# Fitting a helical binder to an aromatic and basic surface

How can one small protein complement both aromatic rings and positive charges? This site mixes tryptophan and tyrosine with histidines and several arginines. Burying rings is generally favorable, but burying a charged or polar group costs it water, and the binder has to offer something in exchange.

The target is an HNH endonuclease signature motif containing protein from Nocardioides sp., possibly a single domain of it, and the binder is a 66-residue minibinder. All structures and binding outcomes here are computed, not measured.

Target sequence: RRHLAGIAGSGTSEVVVTRVVHTYVHLTPDSPVAEVEAGNTLAPVERVAEWCRTAGTKVIIRPVLDLATQHTRDGYVPSETMREQAILVNRTCVHPWCERPARACDLDHITPYNPNDNTDSPPGQTTSTNLAPLCRHHHRLKTHNGWQYQHLEPSVFLWTSPAGRTYLRTPTGTVAVPRARPTPSAIAS

Starting binder: QYNMAELYEDFKVWIRRKGLSLLSLNPTELYKIIKEFGKEYGLSEDEAIAFFEYVYDILEEALANQ

Here is the predicted structure of the unmutated complex.
């Protein structure tokens, strides 16, 4: 949380500028460093402790015990735990080359939600492993403009564009896949 | 795509002024350069990635014919 104080003007006036910054900080019990979502940076846990001691700071603690555990819910809307897991597994929108933070994204069902599997709410379709973050813009491309993806393994997505090109999205970046042809290309990305 | 061909001619002029060669760019570099170009030419993100695919198809075909 950042706090700015203004400088008094001519005479006796004071201007106080307060900026409220909300951020998520990810702590692992035995690690000397924490991950700060604002700015996508690392900070020593001692620095985070200093922030927590700063006057006016509100601290909310949410333990996440196991990121690999699948959580399952009937119905379309993910639970708070599922949201946090999905955000921690994929830190950004998973569309090719997109860097928008996952917390600012919609959570998309990787295998599309099918309401016709059941009467009111199909059982088990909303799971923590079936959710991927997509920013509003790229979520619309997937839903309405012919972009498709499949989940190959955790944090690895294969995208197909409306023009039939494919892209591999991984934690290290995006690879544009060469078009398939009878004679292999020597082009490397 | 009528606008894509005109845009490609403008892009070739623009890239030459930057002192770059299209054949020296990998696909990620090409995408970043096309985003920069698109900002100057008022392309949306949708238009920029569509243009990237247009250009990359041309370059892939040119290299496959070597």
């Amino acid at each position: 949380r950042r706090h700015l104080a203004g400088i008094a003007g001519s005479g006796t006036s004071e201007v106080v500028v307060t900026r409220v910054v909300h951020t998520y900080v990810h702590l692992t019990p035995d690690s000397p460093v924490a991950e700060v979502e604002a700015g996508n940076t690392l900070a020593p846990v001692e620095r985070v402790a200093e922030w927590c001691r700063t006057a006016g700071t509100k601290v909310i603690i949410r333990p996440v015990l196991d990121l690999a555990t699948q959580h399952t819910r009937d119905g379309y809307v993910p639970s708070e735990t599922m949201r946090e897991q999905a955000i921690l597994v994929n830190r950004t929108c998973v569309h090719p080359w997109c860097e928008r933070p996952a917390r600012a994204c919609d959570l998309d069902h990787i295998t599309p939600y099918n309401p016709n599997d059941n009467t009111d709410s199909p059982p088990g379709q909303t799971t923590s492993t079936n959710l991927a973050p997509l920013c509003r813009h790229h979520h619309r491309l997937k839903t309405h403009n012919g972009w498709q993806y499949q989940h190959l393994e955790p944090s690895v997505f294969l995208w197909t564009s409306p023009a039939g090109r494919t892209y591999l999205r991984t934690p290290t970046g995006t690879v544009a896949v060469p078009r398939a042809r009878p004679t292999p290309s020597a082009i490397a990305s | 795509q009528y606008n894509m061909a005109e845009l490609y001619e403008d892009f070739k002029v623009w890239i030459r002024r930057k002192g770059l060669s299209l054949l020296s760019l990998n696909p990620t570099e090409l995408y970043k350069i096309i985003k920069e170009f698109g900002k100057e030419y008022g392309l949306s993100e949708d238009e920029a990635i569509a243009f990237f695919e247009y250009v990359y198809d041309i370059l892939e075909e040119a290299l496959a014919n070597q």

At the start, binder helix 2 lies against the target's W97 and A176. Helix 3 runs from the target's R100 and H137, past W147 and Y167, to R165, R179 and R181. Mutations are always in the binder, and each variant is compared with the working design, the best one so far.

## The entrance to helix 2 and the ends of helix 3

What does N26→Y do in the loop just before helix 2? Its predicted effect is strongly negative. Neither side chain holds a steady contact with the target, but the neighbors change. Binder P27 leaves the target's A176, which binder F52 and Y56 now touch, and binder T28 loses both its hydrogen bond and its nonpolar contact with the target's W97. Asparagine often caps the start of a helix, so tyrosine may be unsettling helix 2 indirectly.

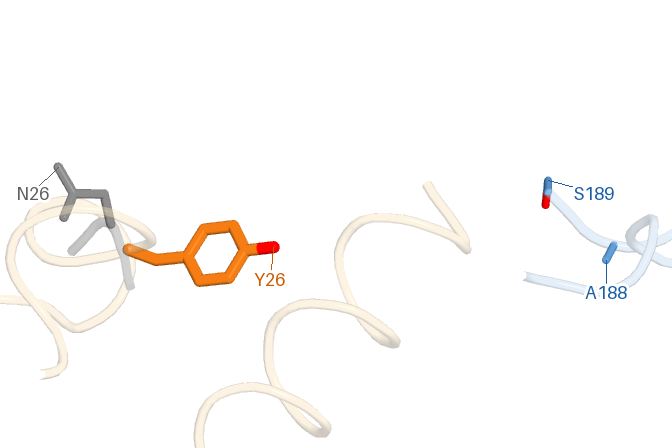
N26→Y near target A188 and S189, with the old side chain in gray, the new one in orange and target residues in blue. Here and below, any dashes link polar atoms that lie close in one sampled model; only those that persist from model to model count as bonds in the text.

How does E60→D fare in helix 3? Predicted affinity is much lower. Binder E60 forms salt bridges with the target's R165 and R181, rests against P178 and hydrogen-bonds to the backbone of R179. Aspartate, one methylene shorter, keeps the salt bridges and loses the rest. Charge alone appears insufficient here, and reach seems to matter too.

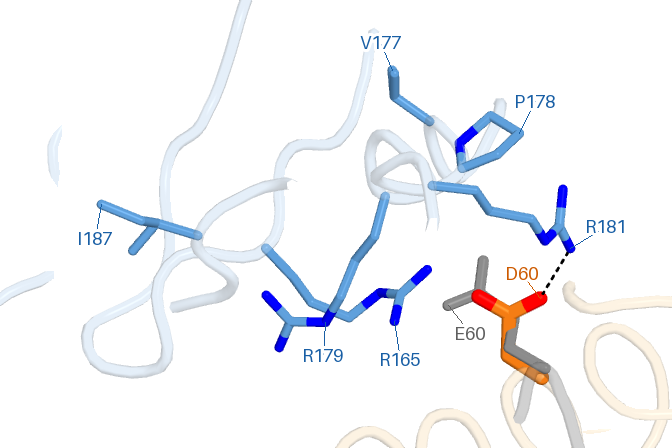
E60→D with target R165, P178, R179 and R181.

What happens with E45→R, at the other end of helix 3? The result is a large predicted loss. Binder E45 pairs with the target's R100 and lies against H137, whereas the arginine variant cannot be placed on the target with confidence. A long cation beside R100 plausibly brings repulsion and crowding. The starting binder remains the working design.

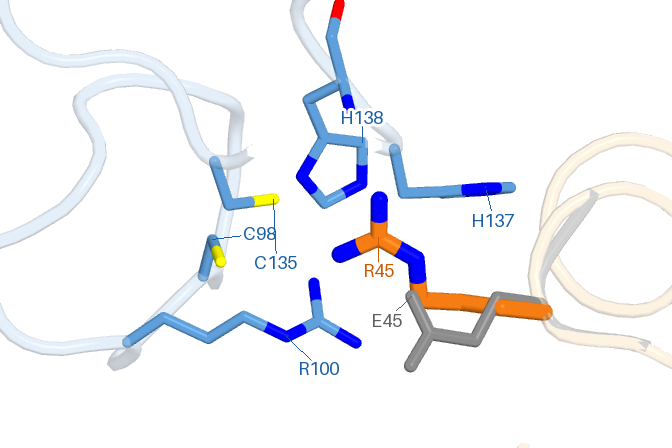
E45→R laid onto the earlier design's pose, with target R100, H137 and H138.

## Beside the target's W97 and R165

What comes of K32→Y in helix 2? It is predicted to be deleterious. The lysine has no lasting partner, and the tyrosine reaches the target's W97. Meanwhile, binder P27 loses the target's A176, and binder E60 loses its salt bridge to R181. The new ring contact evidently does not guarantee a gain, though it is unclear whether these losses are the cause.

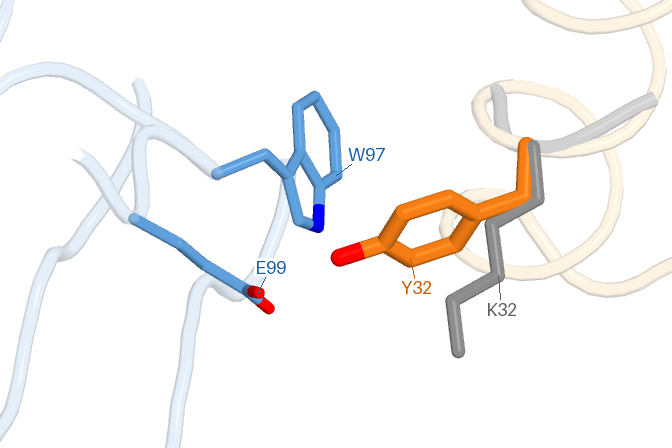
K32→Y with target W97 and E99.

How does Y56→W play out in helix 3? Predicted affinity is lower. The tyrosine lies against the target's R165, while the tryptophan only grazes R165 and A176. The bridge from binder E60 to R181 disappears again. The larger, rigid ring may fit poorly alongside the arginine.

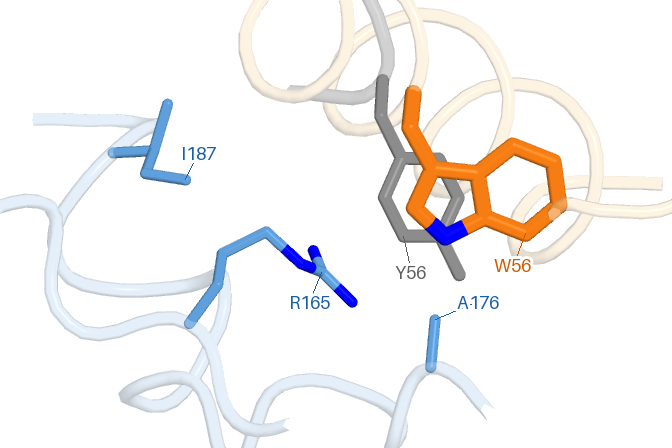
Y56→W with target R165, A176 and I187.

What about K32→Y + Y56→M + I58→V? The combination is predicted to be beneficial and becomes the working design. Binder Y32 rests on the target's W97 and also hydrogen-bonds to its backbone. M56 preserves the contact with R165, perhaps because a flexible chain adapts readily to an arginine. Position 58 has no steady target contact before or after.

No single mutation can take the credit: K32→Y is a predicted loss alone, and the other two are not tested separately. The bridge from binder E60 to R181 is lost here as well, so its absence cannot by itself explain the previous two outcomes.

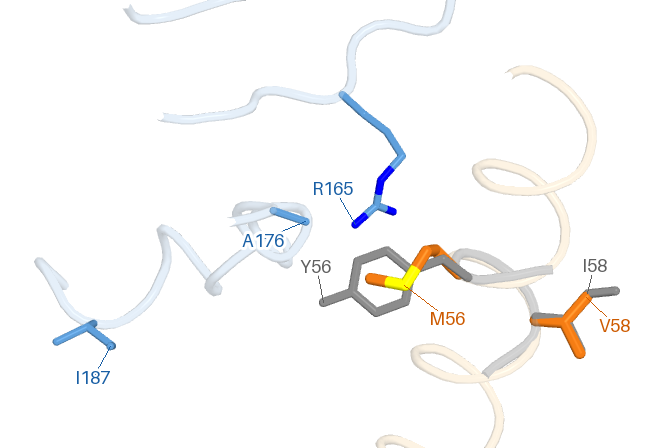
Y56→M + I58→V with target R165, A176 and I187.

## From the histidine edge to the aromatic center

What does E45→R do in this new background? The predicted effect is again strongly negative. In the working design, binder E45 touches the target's H137 and hydrogen-bonds to it. With arginine there is once more no reliable bound arrangement. The repeat suggests that a bulky positive side chain is a poor match for this edge of the site.

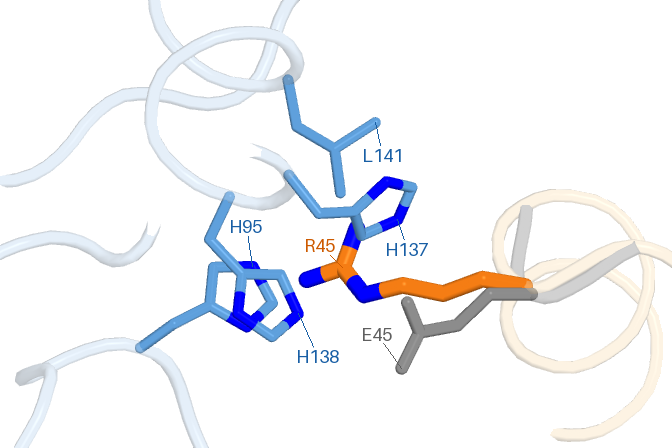
E45→R laid onto the earlier design's pose, with target H95, H137, H138 and L141.

What follows from P27→S at the start of helix 2? It brings a predicted gain and is carried forward. The proline only brushes the target's W97 and A176. Serine sits against A176 and hydrogen-bonds to its backbone, and binder F52 also gains contact with A176. Proline has no hydrogen bond donor, so a small residue that can donate one probably suits this strand better.

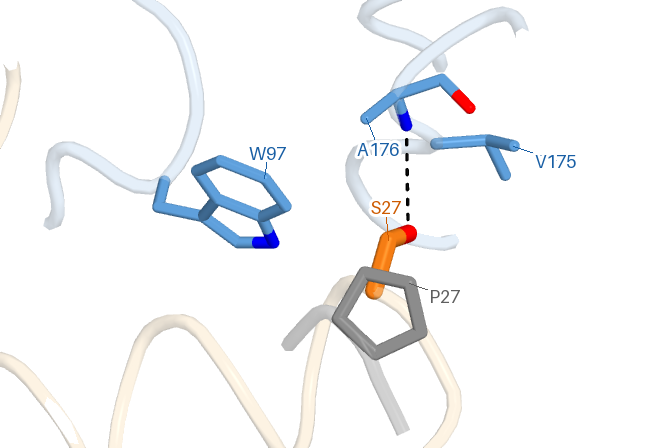
P27→S with target W97, V175 and A176.

How does the interface respond to I49→F in helix 3? Predicted affinity is higher, and F49 joins the working design. Isoleucine touches only the target's W147. Phenylalanine keeps that contact and extends to P96, W97 and Y167, although binder F52 gives up A176. A broad, flat side chain likely fills this ring-lined hollow more completely than a short branched one.

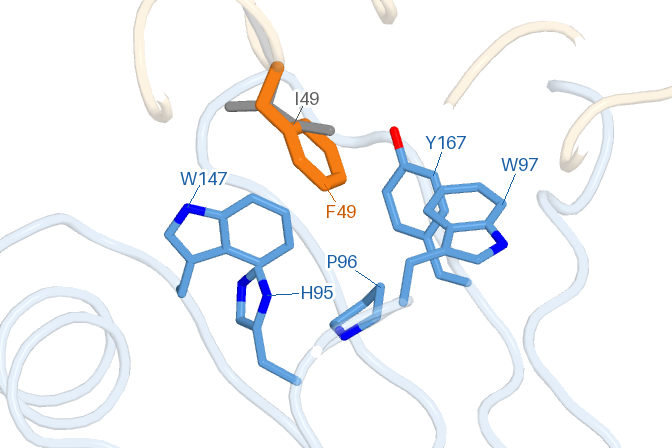
I49→F with target H95, P96, W97, W147 and Y167.

## Around the rim

What is the effect of Y32→H? It is predicted to be neutral, so Y32 stays. In the current model, the tyrosine lies against the target's W97 and hydrogen-bonds to E99, while histidine makes only glancing contact with W97. The contacts do not explain why so little changes, but the result cautions against treating Y32 as essential.

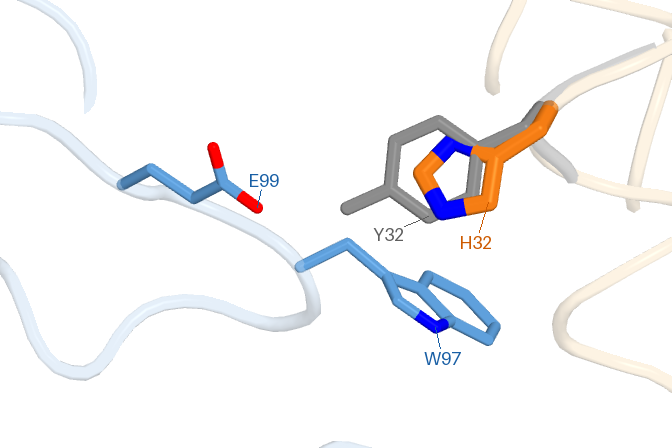
Y32→H with target W97 and E99.

And E45→Q? Predicted affinity is about the same, and the working design keeps E45. The glutamate's salt bridge, here with the target's R100, gives way to a hydrogen bond from glutamine to H138. Binder S27 also picks up contact with W97. Taken with the arginine variants, this suggests that position 45 can do without negative charge if it stays polar and similar in size.

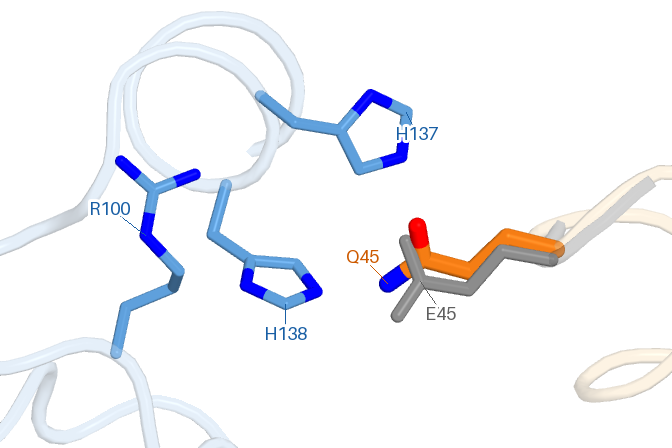
E45→Q with target R100, H137 and H138.

What does A64→Y do near the binder's C-terminus? The predicted effect is negligible, and the mutation is not kept. Alanine hardly reaches the target's R181, whereas tyrosine lies along it and hydrogen-bonds to the backbone of P182. Contacts at an exposed edge may do little more than repay the cost of displacing water and ordering flexible chains.

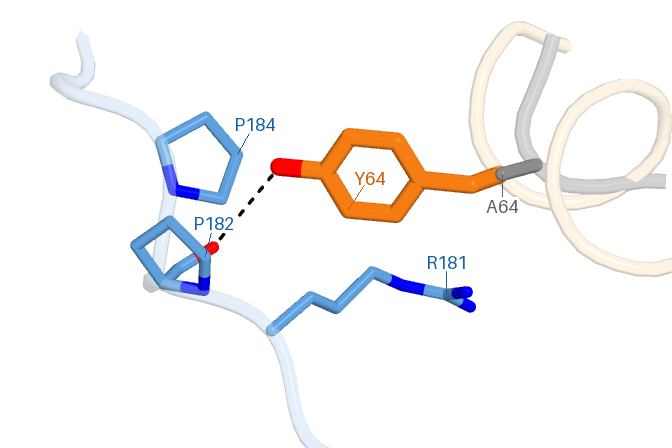
A64→Y with target R181, P182 and P184.

How does E60→I turn out? It is predicted to be strongly deleterious. The glutamate bridges to the target's R165, touches P178 and hydrogen-bonds to the backbone of R179. Isoleucine retains only a faint contact with R165, and its hydrocarbon side chain can form neither polar interaction. Aspartate has the charge without the reach and isoleucine has neither, so this position appears to need both.

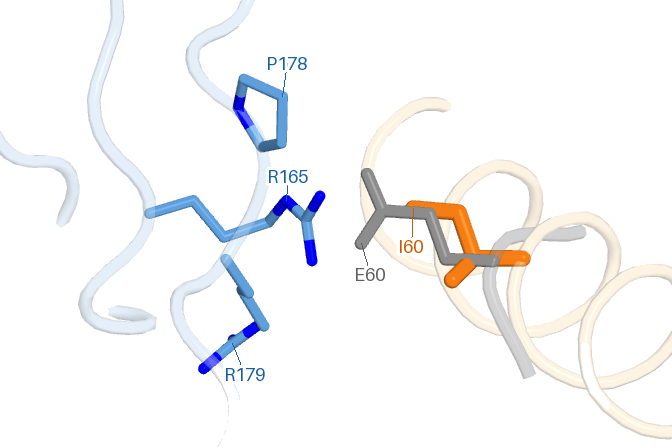
E60→I with target R165, P178 and R179.

What happens with E6→R in helix 1? There is no appreciable predicted change, and E6 stays. Neither residue engages the target steadily, although binder S27 gains contact with W97. The same charge reversal gives a large predicted loss at position 45, which suggests that local surroundings matter more than the binder's net charge.

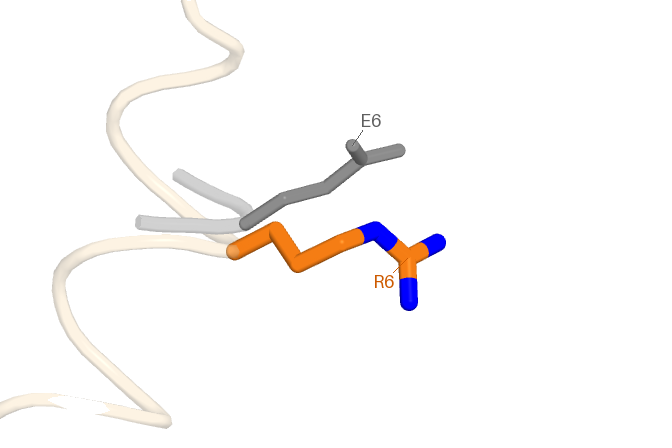
E6→R, with no target residue close enough to be drawn.

## Across helices 2 and 3

What results from S27→L + Y32→L + E53→K? Predicted affinity is far lower, and the model finds no dependable way to seat the variant. In the working design, binder S27 bonds to the target's A176 backbone, and Y32 meets W97 and E99. E53 hydrogen-bonds to S161 and Y167 while lying against R165 and Y167. The leucines remove hydroxyl groups, and the lysine would put a positive charge beside R165. That charge reversal is a plausible culprit, but this variant cannot separate the three mutations.

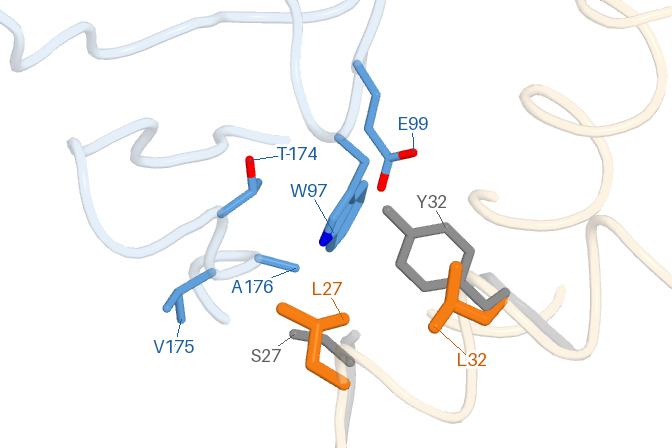
S27→L + Y32→L laid onto the earlier design's pose, with target W97, E99, T174, V175 and A176.

What is the outcome of T28→L + Y31→L + E61→W? It is a large predicted loss, and the working design stands. Both leucines still touch the target's W97, as T28 and Y31 do, but the threonine's hydrogen bonds to W97 and the T174 backbone are gone. Binder E61, which bridges to R181 in the working design, becomes a tryptophan lying against the target's P182, T183, P184 and I187.

The binder also shifts. Its S27 moves from A176 to W97, Y32 leaves W97, and M56 reaches Y167. The added nonpolar contacts apparently fail to replace the polar ones, though no one mutation can be singled out.

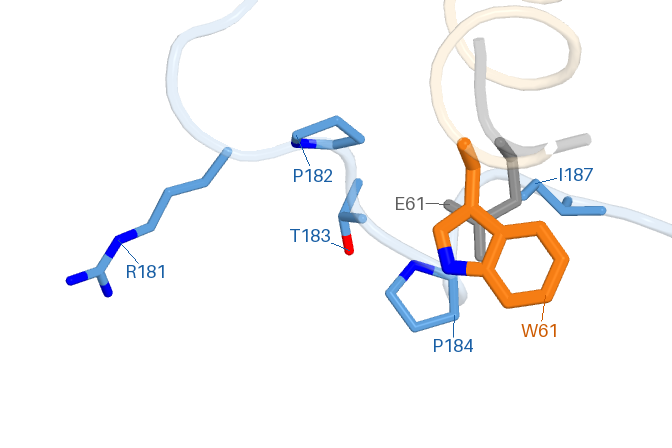
E61→W with target R181, P182, T183, P184 and I187.

## What this target wants from a binder

The best design carries P27→S + K32→Y + I49→F + Y56→M + I58→V. Its predicted affinity is much higher than the starting binder's, and its interface is modelled with confidence.

Final binder: QYNMAELYEDFKVWIRRKGLSLLSLNSTELYYIIKEFGKEYGLSEDEAFAFFEYVMDVLEEALANQ

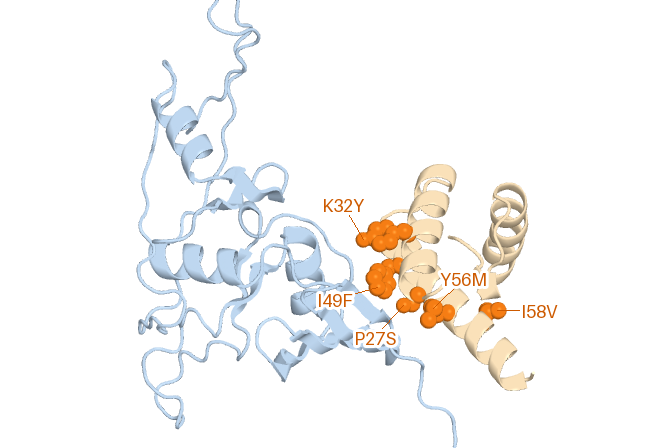
The whole final complex, with the target in pale blue, the binder in pale orange and side chains that differ from the start as orange spheres.

The predictions favor an aromatic center. Binder F49 fills the hollow formed by the target's P96, W97, W147 and Y167, with F52 and Y31 also against W97. Beside this cluster, they favor a small hydrogen bond donor at binder position 27, facing the target's A176 backbone. The hydrogen bonds of T28 look worth keeping, though it is never mutated alone.

Along helix 3, the models favor acidic side chains facing the target's arginines. The clearest case is binder E60, where both length and charge appear necessary. E53, D57 and E61 serve the same region, and D46 bonds to the target's H137, but none is tested individually. Position 45 accepts glutamate or glutamine, and position 32 tyrosine or histidine. Methionine at 56 is supported only as part of a combination.

The predictions argue against arginine at binder position 45, aspartate or isoleucine at 60, tryptophan at 56, and tyrosine in place of the loop residue N26. Extra contact at the rim, as at position 64, brings no predicted gain. What they favor is filling the aromatic hollow while keeping the polar partners around it within reach.